Minibinder mutations against a bacterial ferritin/DPS domain-containing protein

Target sequence: MTEFTIPGLTDTQSRKIADLLQSQLSTYNDLHLTLKHVHWNVVGPNFIGVHEMLDPQVELVRGYADAVAERIAALGRSPQGTPGAILKDRTWDDYSVGRDTVQAHLAALDLVYSGVIGDTRKAIEQLDELDLVSQDLLIGHSGELEKFQWFVRAHLENSGGQLSNRDALTEKGAAARAKKKSPVK

Starting binder sequence: QRFIRLGGGDDPLTVELARRLNALLDADPDDPAEVRRRIAEVEEHLAAHPELARRHPGAVKLVAKARRRQ

A model of the two together, with the target as the first chain:
């Protein structure tokens, strides 16, 4: 199938690396669509601050997807970027919150970022023995994703340093808890 | 700690699925007995609740991939 790959890698190694990166590509494609969905669906107090916070994150995550896709292409493989590929690759649920408040969406989005960051850190570990160049790429992305989660969590933190969505295990559960818990003492 | 992205609400069956999936994701890969135990716990919960398995096809894929590596 593949007629070429990067010097120093075998076809088998390139296939393993590309498969791992394909999962990451689908993760990033799902994430920037999810961020845009939240951007459209937030309502209520503090709407404009969150509406505007998310668009730069969308654009940056689209850039992370592009970098991963181009790495797959450089390995001599075909990056799969269609909606069908996202559905095929994901092992998580579709984002489940619709039109709702800033607090509801950010509480759910915190769980989204936890999943993405955890998956990204696992991919970084696996690449240590497969391809340090791809590992370096994902390390750079992970630092930025962790910063984006911090921006989200800063909206959920009360004066005691506790997050309004703590202990929630599902997106709608997180959203419901955040709406009931007030940052006001 | 790794975290499963799971839709749905706070109903007890979905919350338990999330708990079992997170335990699997956090299992030490160098402890195969723990990994196998966590896989079995997810499989048991999904088998007991077929509607839950239908609602969460990503979870079904995740545990199936984990089982194949055993």

The site on the target combines a loop (Arg90 to Ser96) and the helix end just before it, a helical face from Ala108 to Lys122, and a stretch from Ala168 to Arg177. The 70-residue binder starts with its N-terminal loop laid across these, while its fourth helix sits near the target's Leu87 to Thr91. Below, residues numbered above 70 belong to the target, and the rest belong to the binder unless stated otherwise.

All structures here are computed, and every effect on binding is a judgment drawn from a model's assessment of the interface, with nothing measured. Each variant is made from, and compared with, the working design, meaning the best one up to that point.

1. Phe3Tyr with Ala18Ile is predicted to weaken binding. In the starting design, Phe3 in the N-terminal loop rests against Leu111, Ser114 and Leu169, and Ala18 in the first helix also meets Leu169. The variant cannot be placed reliably on the target, so its contacts are unknown. An added hydroxyl and a bulkier, branched side chain could each crowd the area around Leu169. Neither mutation is kept.

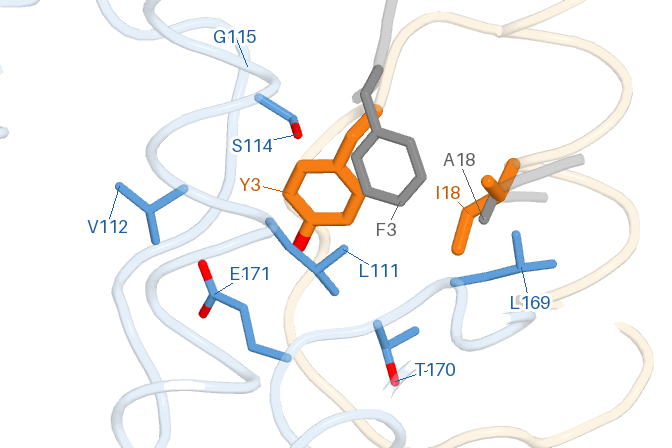
Phe3Tyr and Ala18Ile near the target's Leu111, Ser114 and Leu169, with old side chains in gray, new ones in orange and target residues in blue. Only one of the repeated predictions is pictured each time, with dashes for its possible hydrogen bonds; a bond that most other predictions lack is treated as absent in the text.

2. Arg55Glu, in the third helix, is predicted to strengthen binding. Both the arginine and the glutamate only graze Asp93, so the contacts do not explain the gain. The charge reversal might act indirectly, through the binder's own fold or longer-range electrostatics. Glu55 enters the working design.

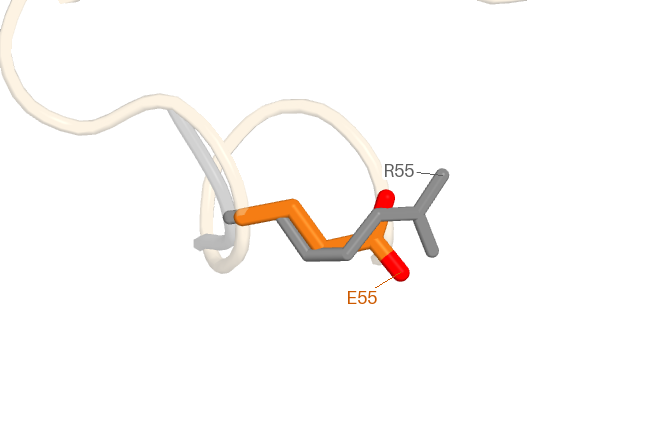
Arg55Glu, with no target residue near enough to be drawn.

3. With Arg5Phe, predicted binding weakens sharply. Arg5 in the N-terminal loop forms a salt bridge with the target's Asp30, lies against Trp92, Val112 and Gly115, and pairs its backbone with that of Asp93. Phe5 retains only the Trp92 contact, and Arg2 also loses its salt bridge to Asp119. In this setting the ring apparently cannot replace the arginine's polar anchoring, and the neighboring loop loosens. The working design keeps Arg5.

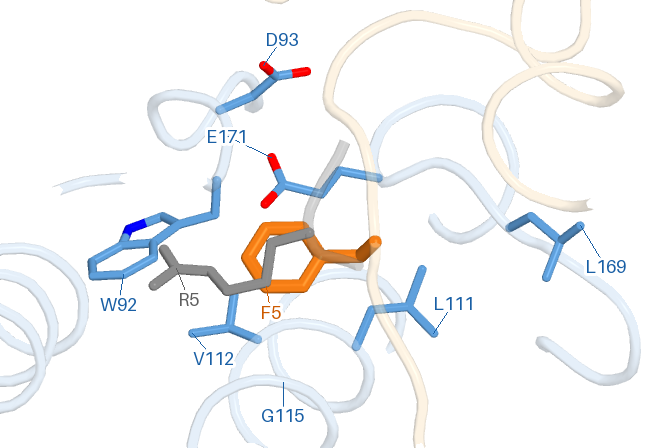
Arg5Phe among the target's Trp92, Asp93, Val112 and Gly115.

4. Lys61Phe is predicted to weaken binding greatly. From the fourth helix, Lys61 hydrogen bonds to the backbone of Leu87, Lys88 and Arg90, where a target helix ends. Such helix ends expose carbonyl oxygens that suit a positively charged amine. Phenylalanine has no donor to offer them, which probably explains why the model finds no dependable binding position. Lys61 stays.

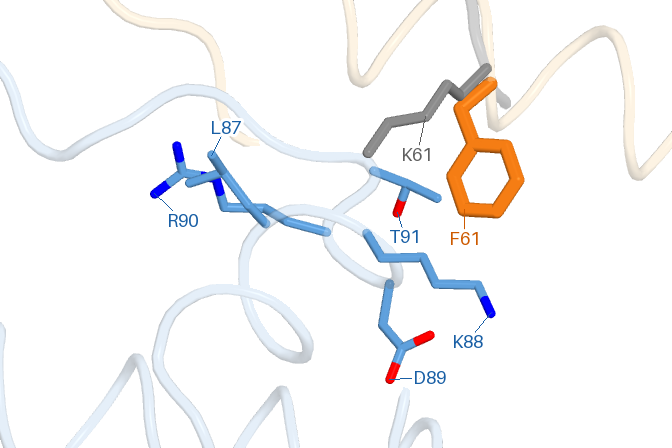
Lys61Phe beside the target's Leu87, Lys88 and Arg90.

5. Combining Glu55Ala, Ala59Arg and Leu62Ile gives much weaker predicted binding. Beforehand, Glu55 brushes Asp93, while in the fourth helix Ala59 brushes Thr91 and Leu62 sits firmly against it. The variant's placement is too uncertain to read contacts from. A long arginine may not fit beside Thr91, and the beta-branched isoleucine may disturb the helix, but neither can be separated from the loss of Glu55. All three are dropped.

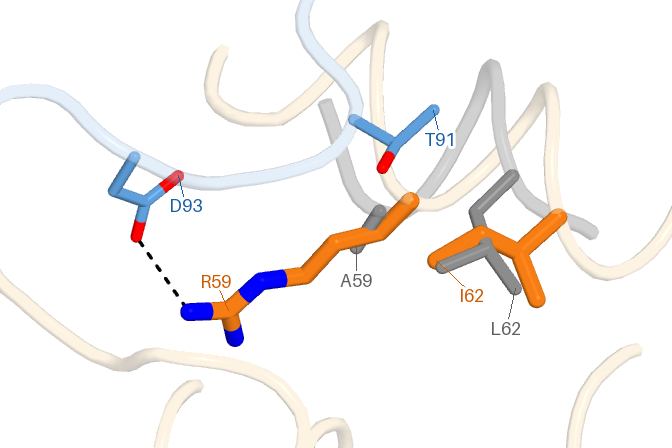
Leu62Ile and Ala59Arg near the target's Thr91 and Asp93.

6. Ile4Arg with Gly7Ser, both in the N-terminal loop, strengthens predicted binding. Ile4 hardly reaches Thr91 and Leu169, whereas Arg4 hydrogen bonds to Thr91 and its backbone, lies along Trp92 and forms a salt bridge with Asp119. Ser7 keeps the glycine's backbone hydrogen bond to Asp93 and adds close contact and a side-chain hydrogen bond there.

Nearby, Phe3 gains contact with Gly115. Arg5 gives up Trp92 and the target's Asp30, meets Leu111, and now bonds to the Asp93 backbone through its side chain instead of its own backbone. Both new residues supply donors to acidic groups, so either could account for the gain. Both are carried forward.

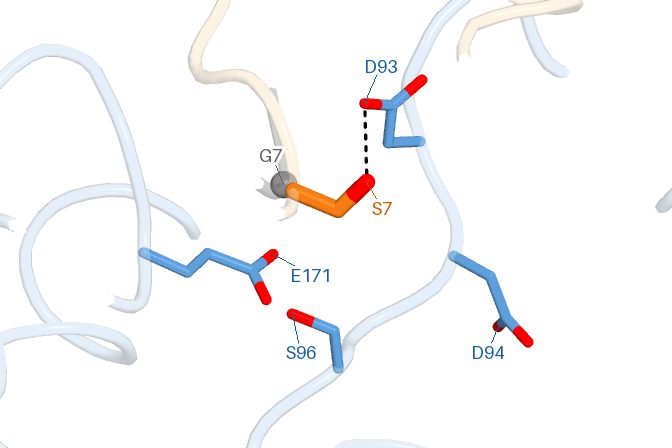
Gly7Ser near the target's Asp93, Asp94, Ser96 and Glu171.

7. Arg5Phe, Leu6Ile and Pro29Gly together are predicted to strengthen binding. In the working design, Arg5 bonds to the Asp93 backbone, contacts Leu111 and Val112, and forms a salt bridge with Glu171. Phe5 gives up the charge pairing, but pairs backbone to backbone with Asp93 and nestles among Asp93, Tyr95, Leu111, Val112 and Glu171. Ile6 keeps the leucine's backbone bond to Glu171, though not the one to Leu169.

Loop position 29 only skims Lys122 as either proline or glycine, but its neighbor Asp28 gains a salt bridge and a backbone hydrogen bond to that lysine, perhaps through added flexibility. Arg2 gains contact with Gly118, while the bonds from Arg4 to the Thr91 backbone and from Asp10 to Thr170 disappear. The contrast with variant 3 suggests that context matters: with Arg4 now holding Trp92 and Asp119, the ring may be free to settle by Leu111 and Val112. No mutation can be credited alone, and all three join the working design.

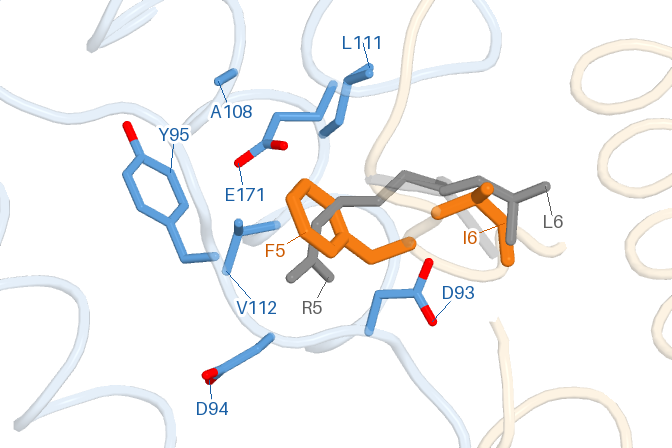
Arg5Phe and Leu6Ile near the target's Asp93, Tyr95, Leu111, Val112 and Glu171.

8. A large weakening is predicted for Arg4His with Phe5His. His4 still meets Thr91 and Trp92 but has no salt bridge to Asp119. His5 keeps Leu111 and Val112, touches Trp92 and hydrogen bonds to Glu171, yet loses Tyr95 and the backbone pairing with Asp93. Ile6 picks up Thr170, while Arg2 and Asp28 both let go of Lys122. Histidine is shorter than arginine, usually uncharged, and more polar than phenylalanine, so it may be a poor substitute at both positions. The pair is discarded.

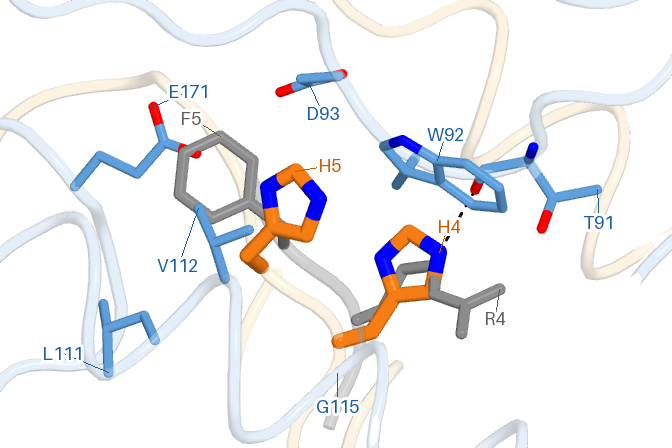
Phe5His and Arg4His near the target's Thr91, Trp92, Asp93, Leu111 and Glu171.

9. Arg4Thr with Ser7Gly is also predicted to weaken binding greatly. Thr4 makes only glancing contact with Thr91 and Trp92 and none with Asp119, and Gly7 holds Asp93 through its backbone alone. The bond from Gly8 to Thr170 and those from Asp28 to Lys122 vanish too. This removes the side-chain interactions gained in variant 6, supporting their joint value without showing which matters more. The working design is unchanged.

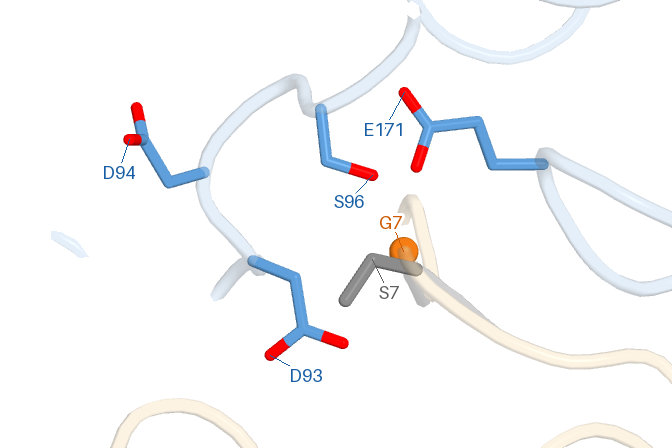
Ser7Gly near the target's Asp93, Asp94 and Ser96.

10. For Phe3Asn, the prediction is weaker binding. The phenyl ring spans Leu111, Ser114 and Leu169, whereas the small, polar asparagine just skims Ser114 and Gly115. Next door, Arg2 loses Gly118, Lys122 and its salt bridge to Asp119. This single mutation suggests that the ring both covers a hydrophobic patch and steadies the start of the chain. Phe3 is retained.

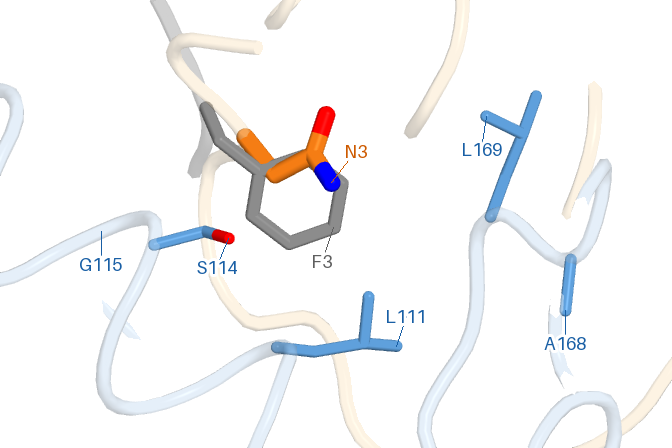
Phe3Asn beside the target's Leu111, Ser114, Gly115 and Leu169.

11. Gly9Ser, Gly58Arg and Ala66Leu together weaken predicted binding severely. Gly9 in the N-terminal loop makes a backbone hydrogen bond to Thr170. In the fourth helix, Gly58 lies just within reach of Arg90, Thr91 and Trp92, and Ala66 has no consistent target contact. No trustworthy complex emerges for the variant. An arginine may have too little room at position 58, or the loop may need glycine at position 9, but the cause is unresolved. None is adopted.

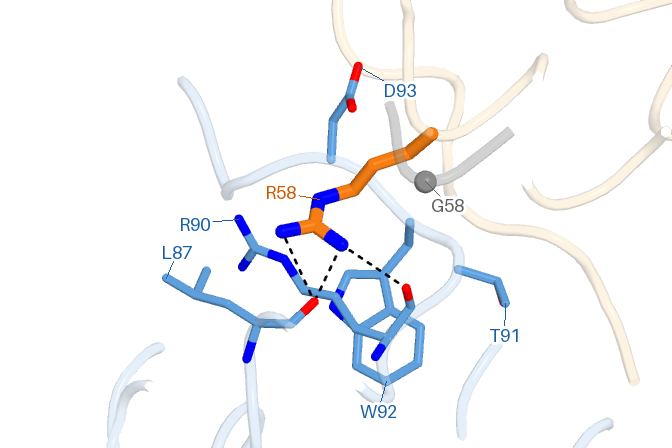
Gly58Arg near the target's Arg90, Thr91 and Trp92.

12. Ser7Lys is predicted to weaken binding. Lys7 keeps the backbone bond to Asp93 and lies against Asp93 and Glu171, but it loses the serine's side-chain hydrogen bond and forms no salt bridge with either acid. Arg4's hydrogen bond to Thr91 and Asp28's backbone bond to Lys122 also go. A short, well-placed donor seems to serve better here than a positive charge on a long chain. Ser7 remains.

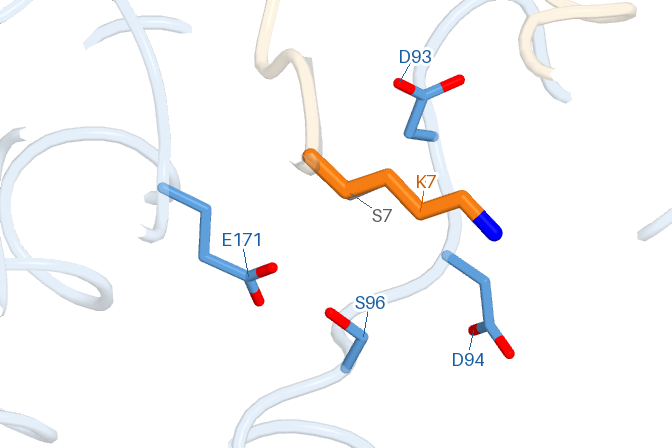
Ser7Lys near the target's Asp93 and Glu171.

13. Predicted binding is far weaker with Arg4Val and Ala18Glu. The model cannot settle on a position for this binder. Valine has no way to reproduce Arg4's hydrogen bond to Thr91 or its salt bridge to Asp119, and glutamate puts a charge where Ala18 meets the nonpolar Leu169. Either could be responsible, and both are left behind.

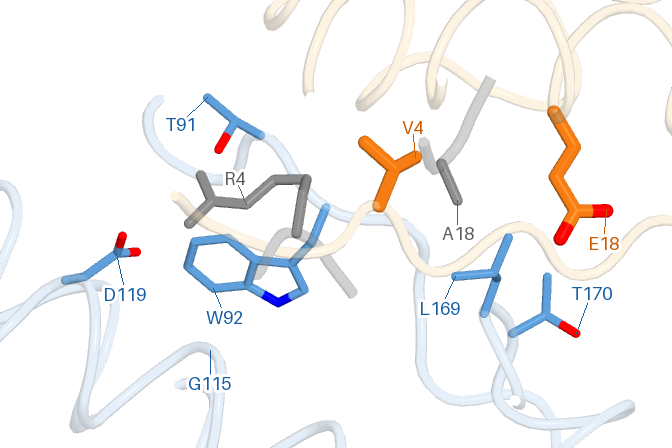
Arg4Val and Ala18Glu near the target's Thr91, Trp92, Asp119 and Leu169.

14. Phe3Ile, Arg4Thr and Lys61Tyr are together predicted to weaken binding markedly. They remove the ring over Leu111 and Leu169, the charge paired with Asp119, and the lysine that bonds to the backbone of Leu87, Lys88 and Arg90 and leans on Thr91. The resulting complex is too uncertain to interpret. The outcome fits variants 4, 9 and 10, although the share of each mutation is unknown. The working design stands.

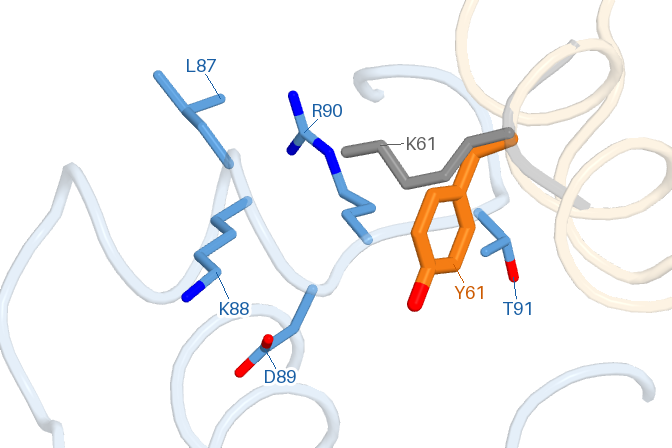
Lys61Tyr near the target's Leu87, Lys88, Arg90 and Thr91, with the variant laid onto the earlier design's pose.

15. Gly8Met with Leu62Glu brings a steep drop in predicted binding. Gly8 uses its backbone to bond to Thr170 and Lys172, and Leu62 rests on Thr91. The variant has no reliable placement. Methionine may obstruct the loop's close approach or restrict its backbone, while glutamate swaps a nonpolar contact for a charge. Neither mutation is taken up.

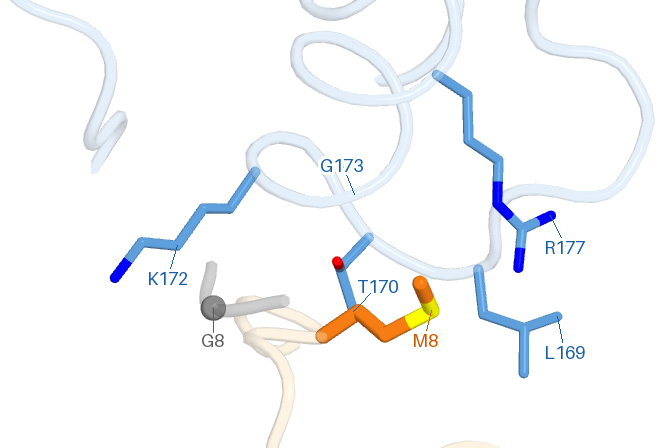
Gly8Met near the target's Thr170, Lys172 and Arg177.

16. Arg4Pro with Asp28Gln is predicted to weaken binding substantially. Pro4 holds no lasting contact in place of the arginine's links to Thr91, Trp92 and Asp119. The neutral Gln28 only grazes Lys122, without the aspartate's salt bridge or backbone bond. Ser7 gains contact with Glu171, but Arg2 leaves Lys122 and Phe3 leaves Leu111 and Ser114. Losing both charge pairs, perhaps along with proline's backbone constraint, appears to unseat the start of the loop. Arg4 and Asp28 stay.

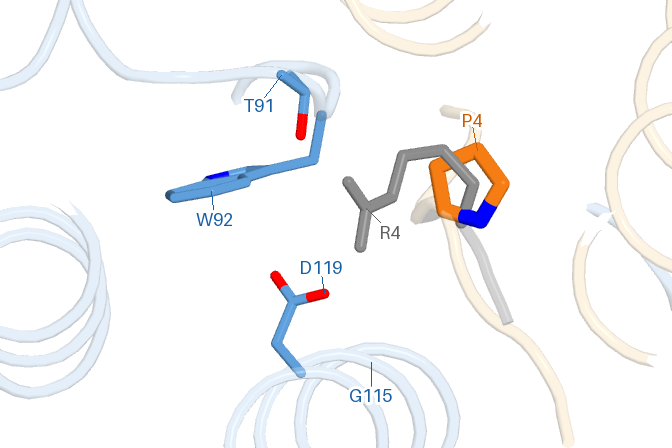
Arg4Pro near the target's Thr91, Trp92 and Asp119.

17. Arg4Leu, Ser7His and Lys65Asn give much weaker predicted binding. Leu4 keeps the Trp92 contact but neither of the arginine's polar links. His7 retains the backbone bond to Asp93 and trades the side-chain bond for one to Ser96. In the fourth helix, the shorter Asn65 loses the lysine's contact with Thr91. Phe3 also slips off Leu169, and Phe5 off Asp93 and Tyr95. Nonpolar contact at position 4 may be insufficient, though the other mutations could contribute. The set is not kept.

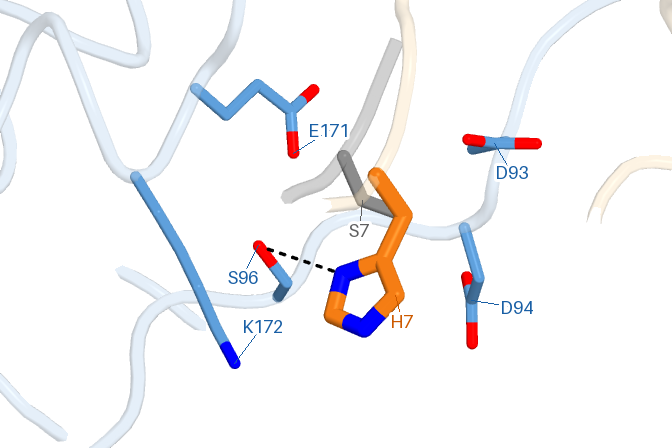
Ser7His near the target's Asp93 and Ser96.

18. Phe3Leu, Ile6Val and Glu55Tyr are predicted to weaken binding considerably. Leu3 only brushes Leu111 and Ser114 and misses Leu169. Val6 loses the backbone bond to Glu171, leaving faint contacts around it, and Tyr55 grazes Asp93 just as the glutamate does. Arg4's hydrogen bond to Thr91, Lys61's contact with Thr91 and Asp28's backbone bond to Lys122 are also lost. The smaller side chains at positions 3 and 6 may seat the loop less well, but their effects cannot be separated from that of Tyr55. The working design is left as it is.

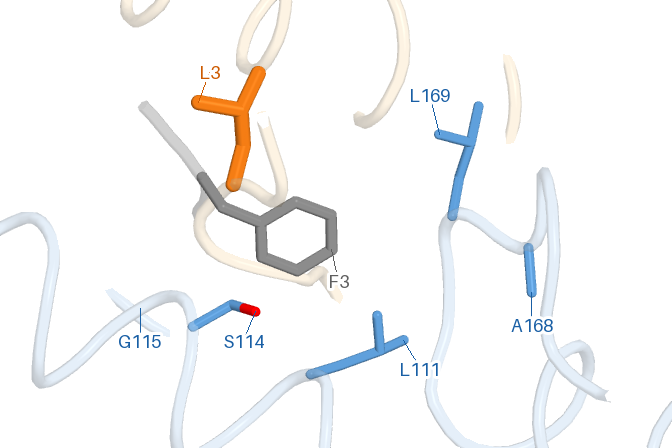
Phe3Leu beside the target's Leu111, Ser114 and Leu169.

The best design overall is variant 7, which carries Ile4Arg, Arg5Phe, Leu6Ile, Gly7Ser, Pro29Gly and Arg55Glu. It is predicted to bind far more strongly than the starting design, and its interface is modelled with confidence.

Final binder sequence: QRFRFISGGDDPLTVELARRLNALLDADGDDPAEVRRRIAEVEEHLAAHPELAREHPGAVKLVAKARRRQ

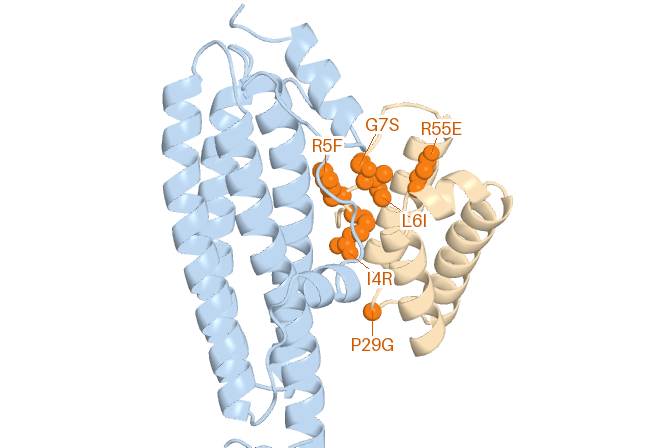
The whole final complex, with the target in pale blue, the binder in pale orange and the side chains that differ from the start as orange spheres.

For this target, the predictions favor an interface carried mainly by binder residues 2 to 10. They favor phenylalanine at position 3 over Leu111 and Leu169, and arginine at position 4 to span Thr91, Trp92 and Asp119. Phenylalanine at position 5 suits the pocket by Tyr95, Leu111 and Val112, but is favored only alongside the other mutations of the final design. Position 7 does best with a small hydrogen-bond donor, serine, for Asp93. Positions 6, 8 and 9 bond through their backbone to Thr170, Glu171 and Lys172, while Arg2 pairs with Asp119 and Asp10 with Arg177.

Outside that loop, the clearest preference is for lysine at position 61, facing the backbone of Leu87, Lys88 and Arg90. The favored design also has a small Ala18 against Leu169, an acidic Asp28 for Lys122, His56 bonded to Asp93, and Leu62 and Lys65 against Thr91, although none of these is tested alone. Glu55 is preferred to arginine for reasons the contacts do not reveal.

The predictions argue against a small polar residue at position 3, lysine at position 7 and an aromatic ring at position 61. On evidence from combined mutations only, they also discourage replacing Arg4 with shorter or neutral residues, putting aliphatic side chains in place of Phe3, and adding bulk at Gly8, Gly9, Ala18 or Gly58.